The target was adenylyl-sulfate kinase from Pseudomonadota: MSQVIWITGLSGAGKTTLATELVNSLRSQDKHVIQLDGDELREVFDPFKENPQSHNRKGRLALAMQYAQLCRVLAKQDLTIIIATISLFKEIHSWNRTHLPNYFEIYLDVPLDELRRRDPKAIYHRFDRGEIENVAGLDVEIDEPLSPDWLEVFDKHKPISELVNELLNELGKK

The starting design was a 65-residue minibinder: MTPVESATVVFFPLFKLIYRHFKDLGIPKTDEELAAMALEVALYHLREKIKEEAKRKGIKLGKNN

Computed backbone of the complex, before any changes:
Amino acid sequence: MSQVIWITGLSGAGKTTLATELVNSLRSQDKHVIQLDGDELREVFDPFKENPQSHNRKGRLALAMQYAQLCRVLAKQDLTIIIATISLFKEIHSWNRTHLPNYFEIYLDVPLDELRRRDPKAIYHRFDRGEIENVAGLDVEIDEPLSPDWLEVFDKHKPISELVNELLNELGKK
Amino acid sequence: MTPVESATVVFFPLFKLIYRHFKDLGIPKTDEELAAMALEVALYHLREKIKEEAKRKGIKLGKNN
């Protein structure tokens, strides 16, 4: 049965790590799962980075729609698609809910202070130094999901393995 | 970029990405079958992209779209 699991949150929120853990667990249950990542997909859909607006809200929204459409097409192959992407736009959340099969939206809600502390890609540091611009949640406005199927509020005492187990239990319900 | 130029630049990276994912699934299909599946997905996606661009610009692509 086709499904799209959409993991969203700001840069550094742990989306890719969670996606990888879920993919590994679902594959161990003999499920056919494809893992997609917004950074990788950006390289596919915007390979030359020639559009200076590709990182502002309008450009990000256009790319997010490409990601959503790819998820729809892939899901027609009787697959589970797990995608980790920022794509924090109400237009995308609404479209996904309407068009993606068995859509399950996971929002990783991590406060900016924690994201700046982690800063695994040095994005927040480089923004603060003026080396880059158009960072989601800073100078690019985002929309928090209004009705995610799973809201994960940051808890420094909660290991990722606990989150993965909770999500696997939830996904196993029907 | 023109629609053709855009599609050309995206097509091969997209096709290769999809093929790699299909191959990694380990399903009992030949490489040729997996390539055919990936080709159809990539072409369908690009066709939908062109349709959405035309709609955004108010361009009608005809009855068969």

The site was a largely hydrophobic patch on the target, made up of helical residues such as V44, F45, L70, V73 and L74 and the strand residues I34 and L36. Loops bearing H32, P47, F48 and L79 bordered it, as did the polar Q66, Q69, R72, K76 and Q77. The binder met it with two helices and the loop between them. All the structures and outcomes that follow were computed, and none was measured. Each trial was built on, and compared with, the best design so far, the working design.

The first trial was L17→K/I18→L/K49→E. In the binder's first helix, L17 had rested on the target's E40 and I18 had grazed L70 and L74; in its second, K49 had lain against Q66. As long as these substitutions were included, the binder was predicted to underperform the working design. It took a different pose, with K17 hydrogen-bonding to the backbone of the target's E43, both K17 and L18 against V44, and L18 also on F45. E49 found no lasting partner. The loss could not be assigned to any one substitution, and the set was dropped.

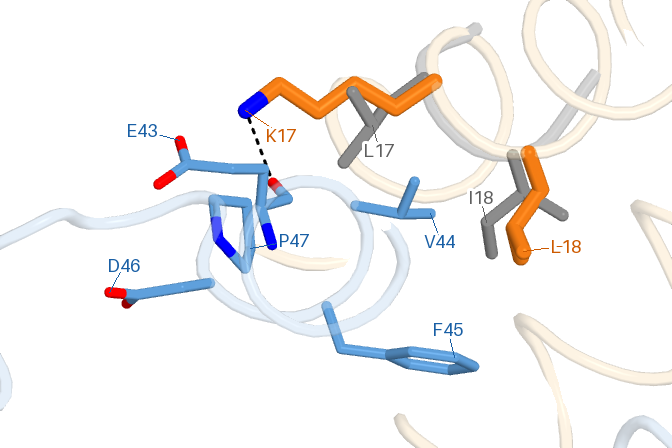
L17→K/I18→L near the target's E43, V44 and F45, with the old binder laid onto the new pose, old side chains gray, new ones orange and target residues blue. Only one of the repeated predictions is pictured each time, with dashes for its possible hydrogen bonds; the text goes by what most predictions agree on, which may be fewer bonds.

Next came P13→M, at a first-helix proline that touched the target's V44. Upon this substitution, the complex was predicted to form about as readily. Methionine kept V44 and reached P47, while the binder's H45 lost its hydrogen bond to the target's Q66. The position apparently had room for a longer side chain, but gained nothing overall from this one, so proline stayed.

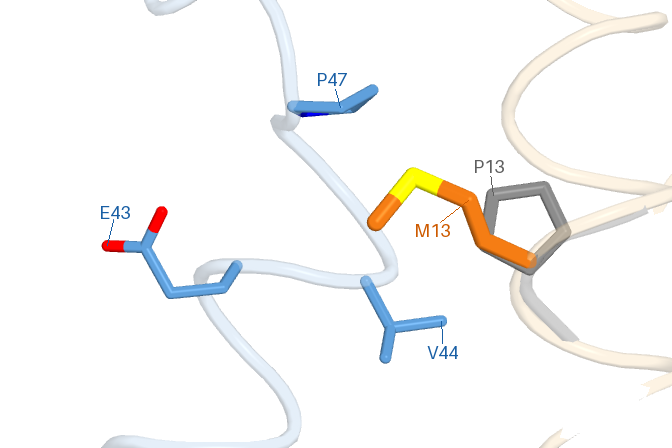
P13→M beside the target's E43, V44 and P47.

H21→L changed a first-helix histidine that lay on the target's strand residues I34 and L36. With it, predicted binding improved. Leucine covered the same residues, and the binder's L25 picked up the target's V33. Isoleucine and leucine side chains offer a histidine ring no hydrogen bonds, so a nonpolar partner probably suited them better. This variant became the working design.

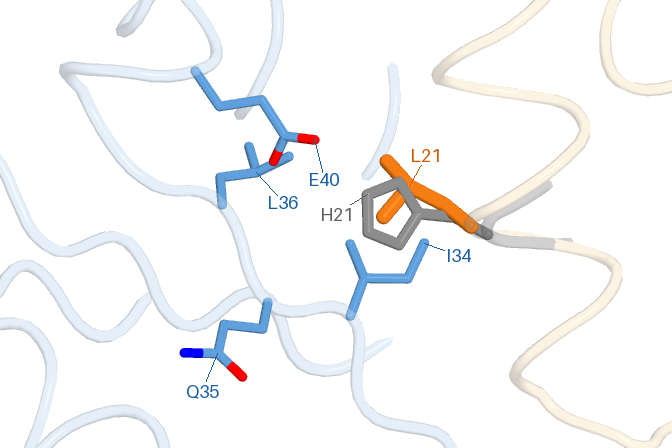
H21→L with the target's I34, Q35, L36 and E40.

V41→K followed, in the binder's second helix, where valine sat against the target's V73 and Q77. Introducing it sharply decreased the predicted affinity. The complex could no longer be modelled with confidence, leaving no new contacts to interpret. A long, charged side chain was probably hard to accommodate where a compact one had faced the hydrophobic patch. Valine was kept.

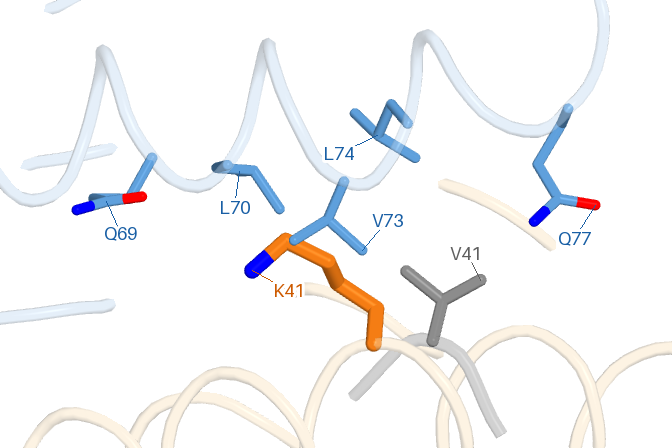
V41→K laid onto the earlier design's pose, near the target's L70, V73, L74 and Q77.

The next trial, F22→L, replaced a first-helix ring that contacted the target's I34 and L74. As long as it was included, the binder was expected to fall short of the working design. Leucine only brushed I34 and L79, and the binder's L21 came away from the target's L36. The larger ring seemed necessary to span the space between the target's strand and helix, and it was retained.

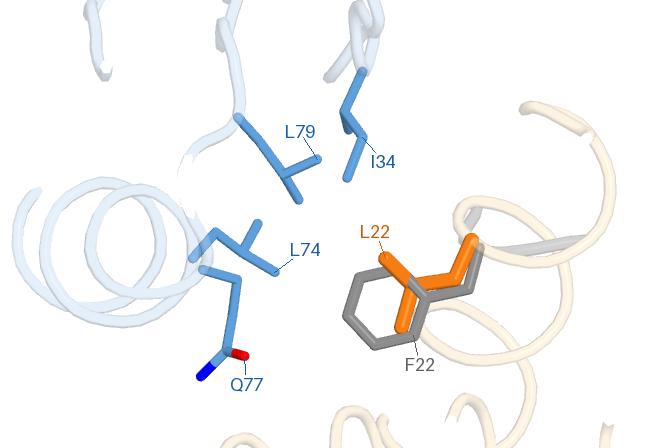
F22→L among the target's I34, L74, Q77 and L79.

L14→I altered a first-helix leucine nestled against the target's V44, F45 and L70. Upon this substitution, the complex was predicted to form far less readily. Isoleucine held V44 and F45 but missed L70, and the binder's neighboring P13 lost the target's V44. The two side chains are isomers, so shape was the likely issue: isoleucine branches next to the backbone, whereas leucine carries its bulk farther out. Leucine stayed.

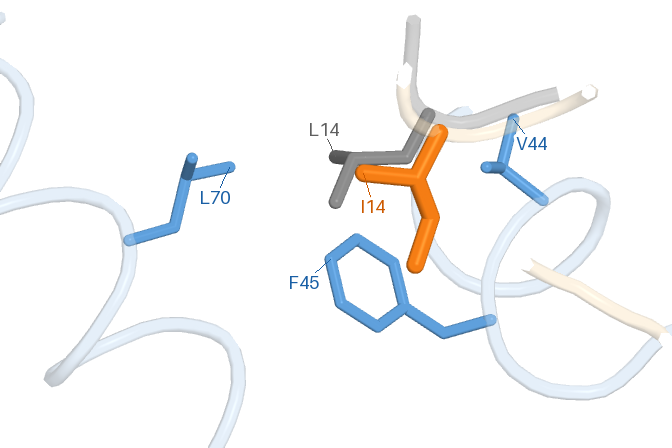
L14→I facing the target's V44, F45 and L70.

Then came L17→Y/I18→A/L25→G, all in the first helix. L17 had touched the target's V44, I18 had skimmed L70 and L74, and L25 had covered H32, V33, I34 and L79. With these substitutions, predicted binding weakened greatly. Y17 spread over the target's L36, E40, L41 and V44 and hydrogen-bonded to E40, but A18 made no consistent contact and G25 hardly met the surface. Trimming two hydrophobic side chains may have outweighed anything tyrosine added, though the effects could not be separated. None was carried forward.

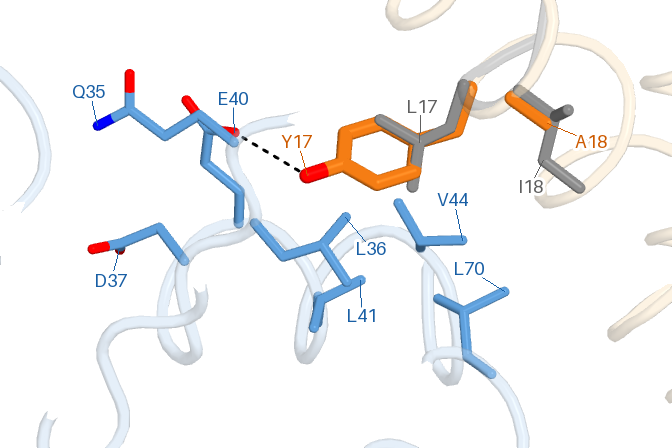
L17→Y/I18→A with the target's L36, E40, L41, V44 and L70.

L25→M changed that same leucine alone, over the target's H32, V33, I34 and L79. Introducing it lowered the predicted affinity, and it was set aside. Methionine touched the same residues, so its own contacts did not explain the result. The binder's L21 did lose the target's L36, and the more flexible side chain may simply have fitted less snugly.

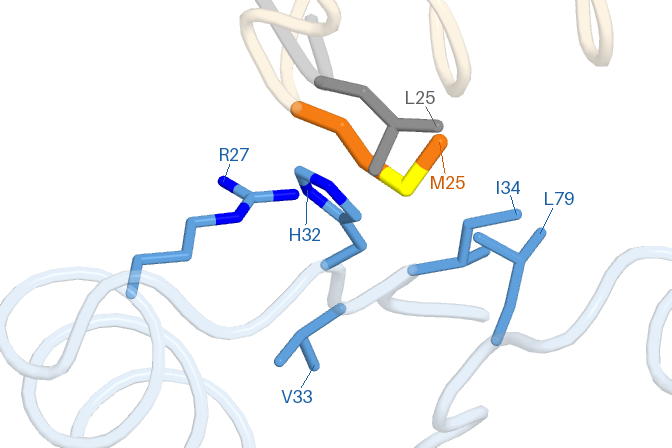
L25→M near the target's H32, V33, I34 and L79.

K49→L took up the second-helix lysine that leaned on the target's Q66. As long as it was included, the binder was predicted to track the working design closely. Leucine leaned on Q66 too, suggesting that this contact did not depend on a positive charge. The working design kept its lysine.

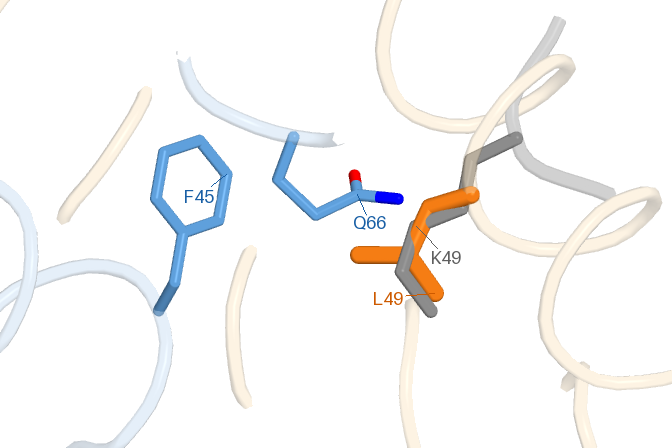
K49→L with the target's F45 and Q66.

In the loop between the binder's helices, I27→T replaced an isoleucine resting on the target's H32. Upon this substitution, the modelled complex formed less readily. Threonine scarcely reached H32, and the binder's L17, L21 and V41 each lost contact with part of the site. The larger, nonpolar isoleucine probably helped seat this end of the binder, and it remained.

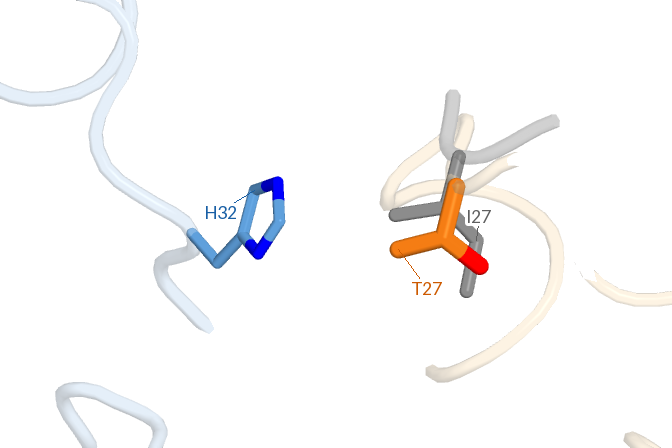
I27→T next to the target's H32.

P13→Y/L17→V/Y44→D involved both helices. The binder's P13 and L17 had each touched the target's V44, while its Y44 had lain on V73 and K76 and hydrogen-bonded to K76. With these substitutions, predicted binding improved. Y13 covered the target's V44 and P47, V17 made only glancing contact with V44, and D44 met Q69 and formed a salt bridge with R72. The binder's F22 also reached the target's Q77 and L79. The broad ring, the new charge pair or a slight reseating could each have helped, and this trial could not say which. All three substitutions entered the working design.

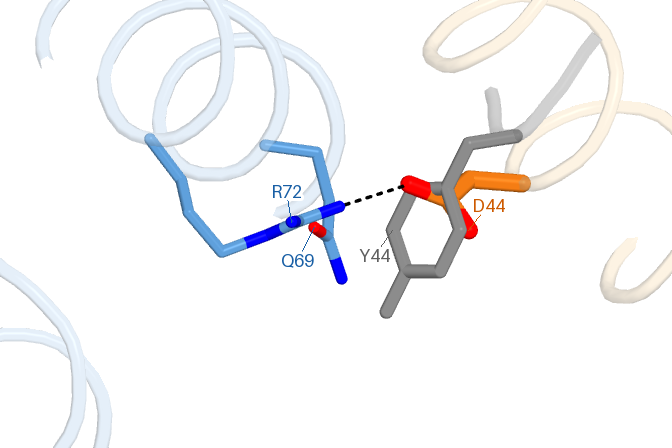
Y44→D near the target's Q69 and R72, with the old binder laid onto the new pose.

V10→I lengthened a first-helix valine that sat on the target's F45. Introducing it left the predicted affinity essentially unchanged. Isoleucine sat on F45 as well, and its extra carbon apparently found nothing useful to cover. Valine stayed.

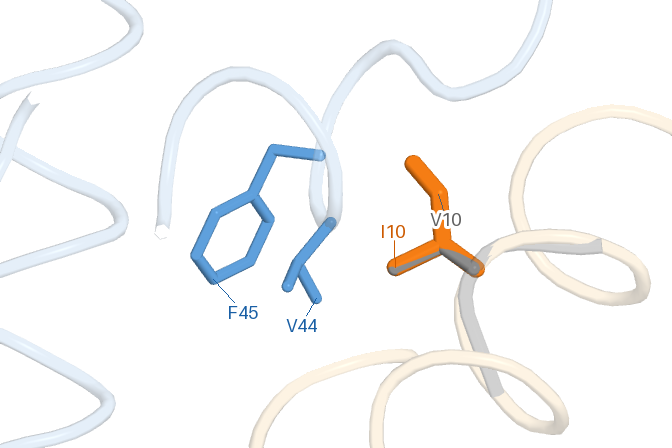
V10→I beside the target's V44 and F45.

I18→V shortened the first-helix isoleucine that by now rested on the target's L70. As long as it was included, the binder was predicted to lag far behind the working design. The pose shifted, leaving V18 only loosely against the target's V44 and F45, while the binder's M1 and V9 lost the target's F48 and its V10 lost F45. Despite its modest contacts, isoleucine seemed to help hold the helix in position, and it was kept.

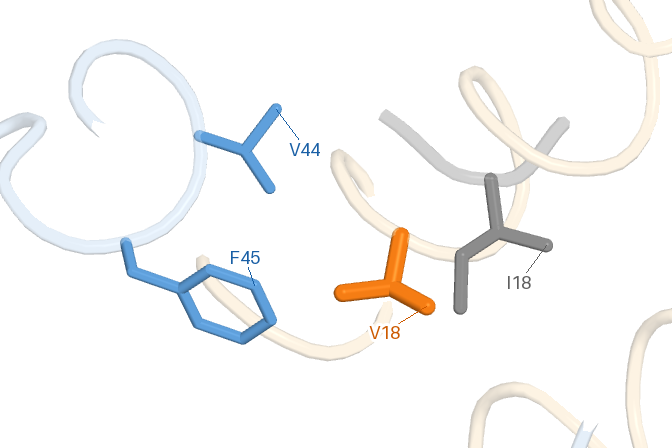
I18→V near the target's V44 and F45, with the old binder laid onto the new pose.

L14→V returned to the binder's leucine at 14, which in this working design touched the target's V44 and F45. Upon this substitution, the complex was expected to form much less readily. Valine retained only F45. Like isoleucine, it branches close to the backbone, and it is shorter still, so it probably could not fill the space that leucine occupied. It was not adopted.

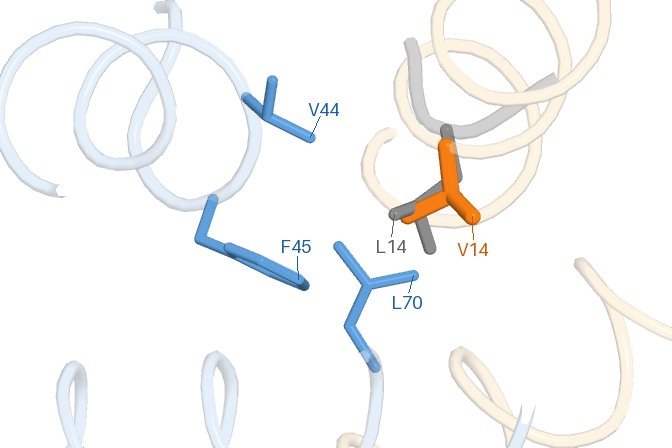
L14→V with the target's V44, F45 and L70.

F22→G removed the binder's ring from its place against the target's L74, Q77 and L79. With it, predicted binding weakened drastically, and no reliable arrangement of the complex emerged. Glycine leaves that space empty and also tends to destabilize a helix. Together with the smaller loss for leucine, this suggested a need for bulk here, and phenylalanine remained.

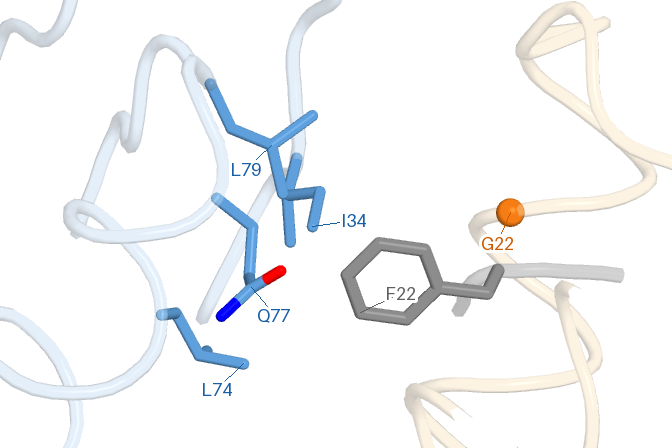
F22→G with the target's I34, L74, Q77 and L79.

L14→F put an aromatic ring where the binder's leucine met the target's V44 and F45. Introducing it greatly reduced the predicted affinity. The ring kept F45 and reached Q66, Q69 and L70, but left V44, and the binder's M1, V9 and V10 lost their hold on the target's F48 and F45. Its bulk probably displaced the start of the helix. Taken with isoleucine and valine, this pointed to a space fitted closely to leucine, which stayed.

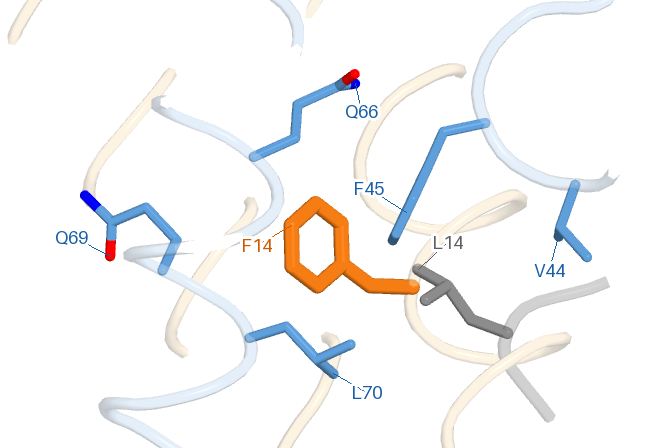
L14→F among the target's V44, F45, Q66, Q69 and L70.

D44→Y restored the original residue in the binder's second helix, where aspartate touched the target's Q69 and paired with R72. As long as it was included, the binder was predicted to outbind the working design. Tyrosine now lay along the target's M65, Q66 and Q69, away from its earlier place on V73 and K76. That broad contact was apparently worth more than the salt bridge, which suggested that the earlier triple substitution owed its gain to P13→Y, L17→V or both. Tyrosine was carried forward.

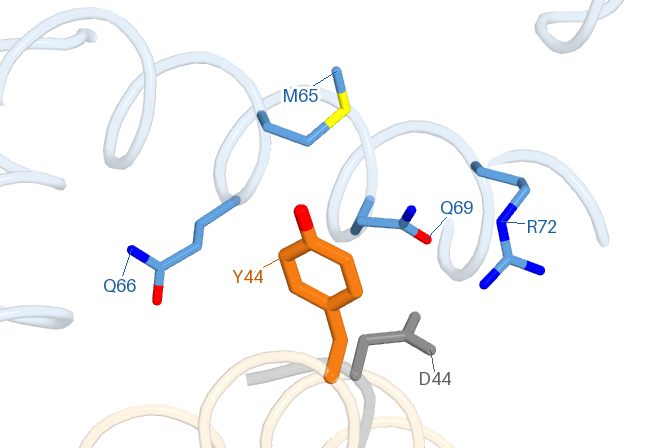
D44→Y with the target's M65, Q66, Q69 and R72.

That variant was the best of the run. It differed from the start by P13→Y/L17→V/H21→L, was predicted to bind far better, and had a confidently modelled interface.

Its sequence was: MTPVESATVVFFYLFKVIYRLFKDLGIPKTDEELAAMALEVALYHLREKIKEEAKRKGIKLGKNN

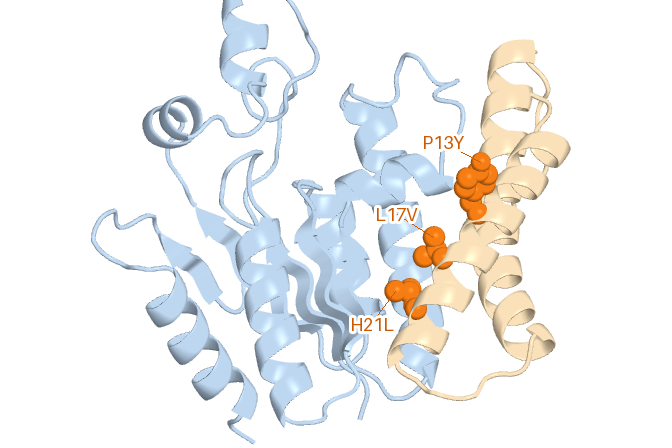
The whole final complex, with the target pale blue, the binder pale orange and the side chains that differ from the start as orange spheres.

For this target, the predictions favored closely fitted hydrophobic side chains, chiefly along the binder's first helix. They called for leucine at 14, against the target's V44, F45 and L70; isoleucine at 18 to support the pose; and phenylalanine at 22, among I34, L74, Q77 and L79. Toward the target's I34 and H32, they preferred leucine at binder positions 21 and 25 and isoleucine at 27. Tyrosine at 13 and valine at 17 were favored as a pair, their separate contributions unknown.

On the binder's second helix, they favored keeping a compact nonpolar residue at 41, facing the target's V73, and tyrosine over aspartate at 44. Polar contacts lined the rim in the final model, where the binder's E40 paired with the target's R72 and K76, its H45 hydrogen-bonded to Q66 and its K29 to Q77, though none of these binder residues was varied. Binder positions 10 and 49 tolerated isoleucine and leucine, respectively.

What the predictions argued against was a charge at binder position 41, a smaller side chain at 18, 22 or 27, methionine at 25, and early branching or an aromatic ring at 14. Touching more of the target was no guarantee of better predicted binding, and even an isomer could be costly where the fit was close.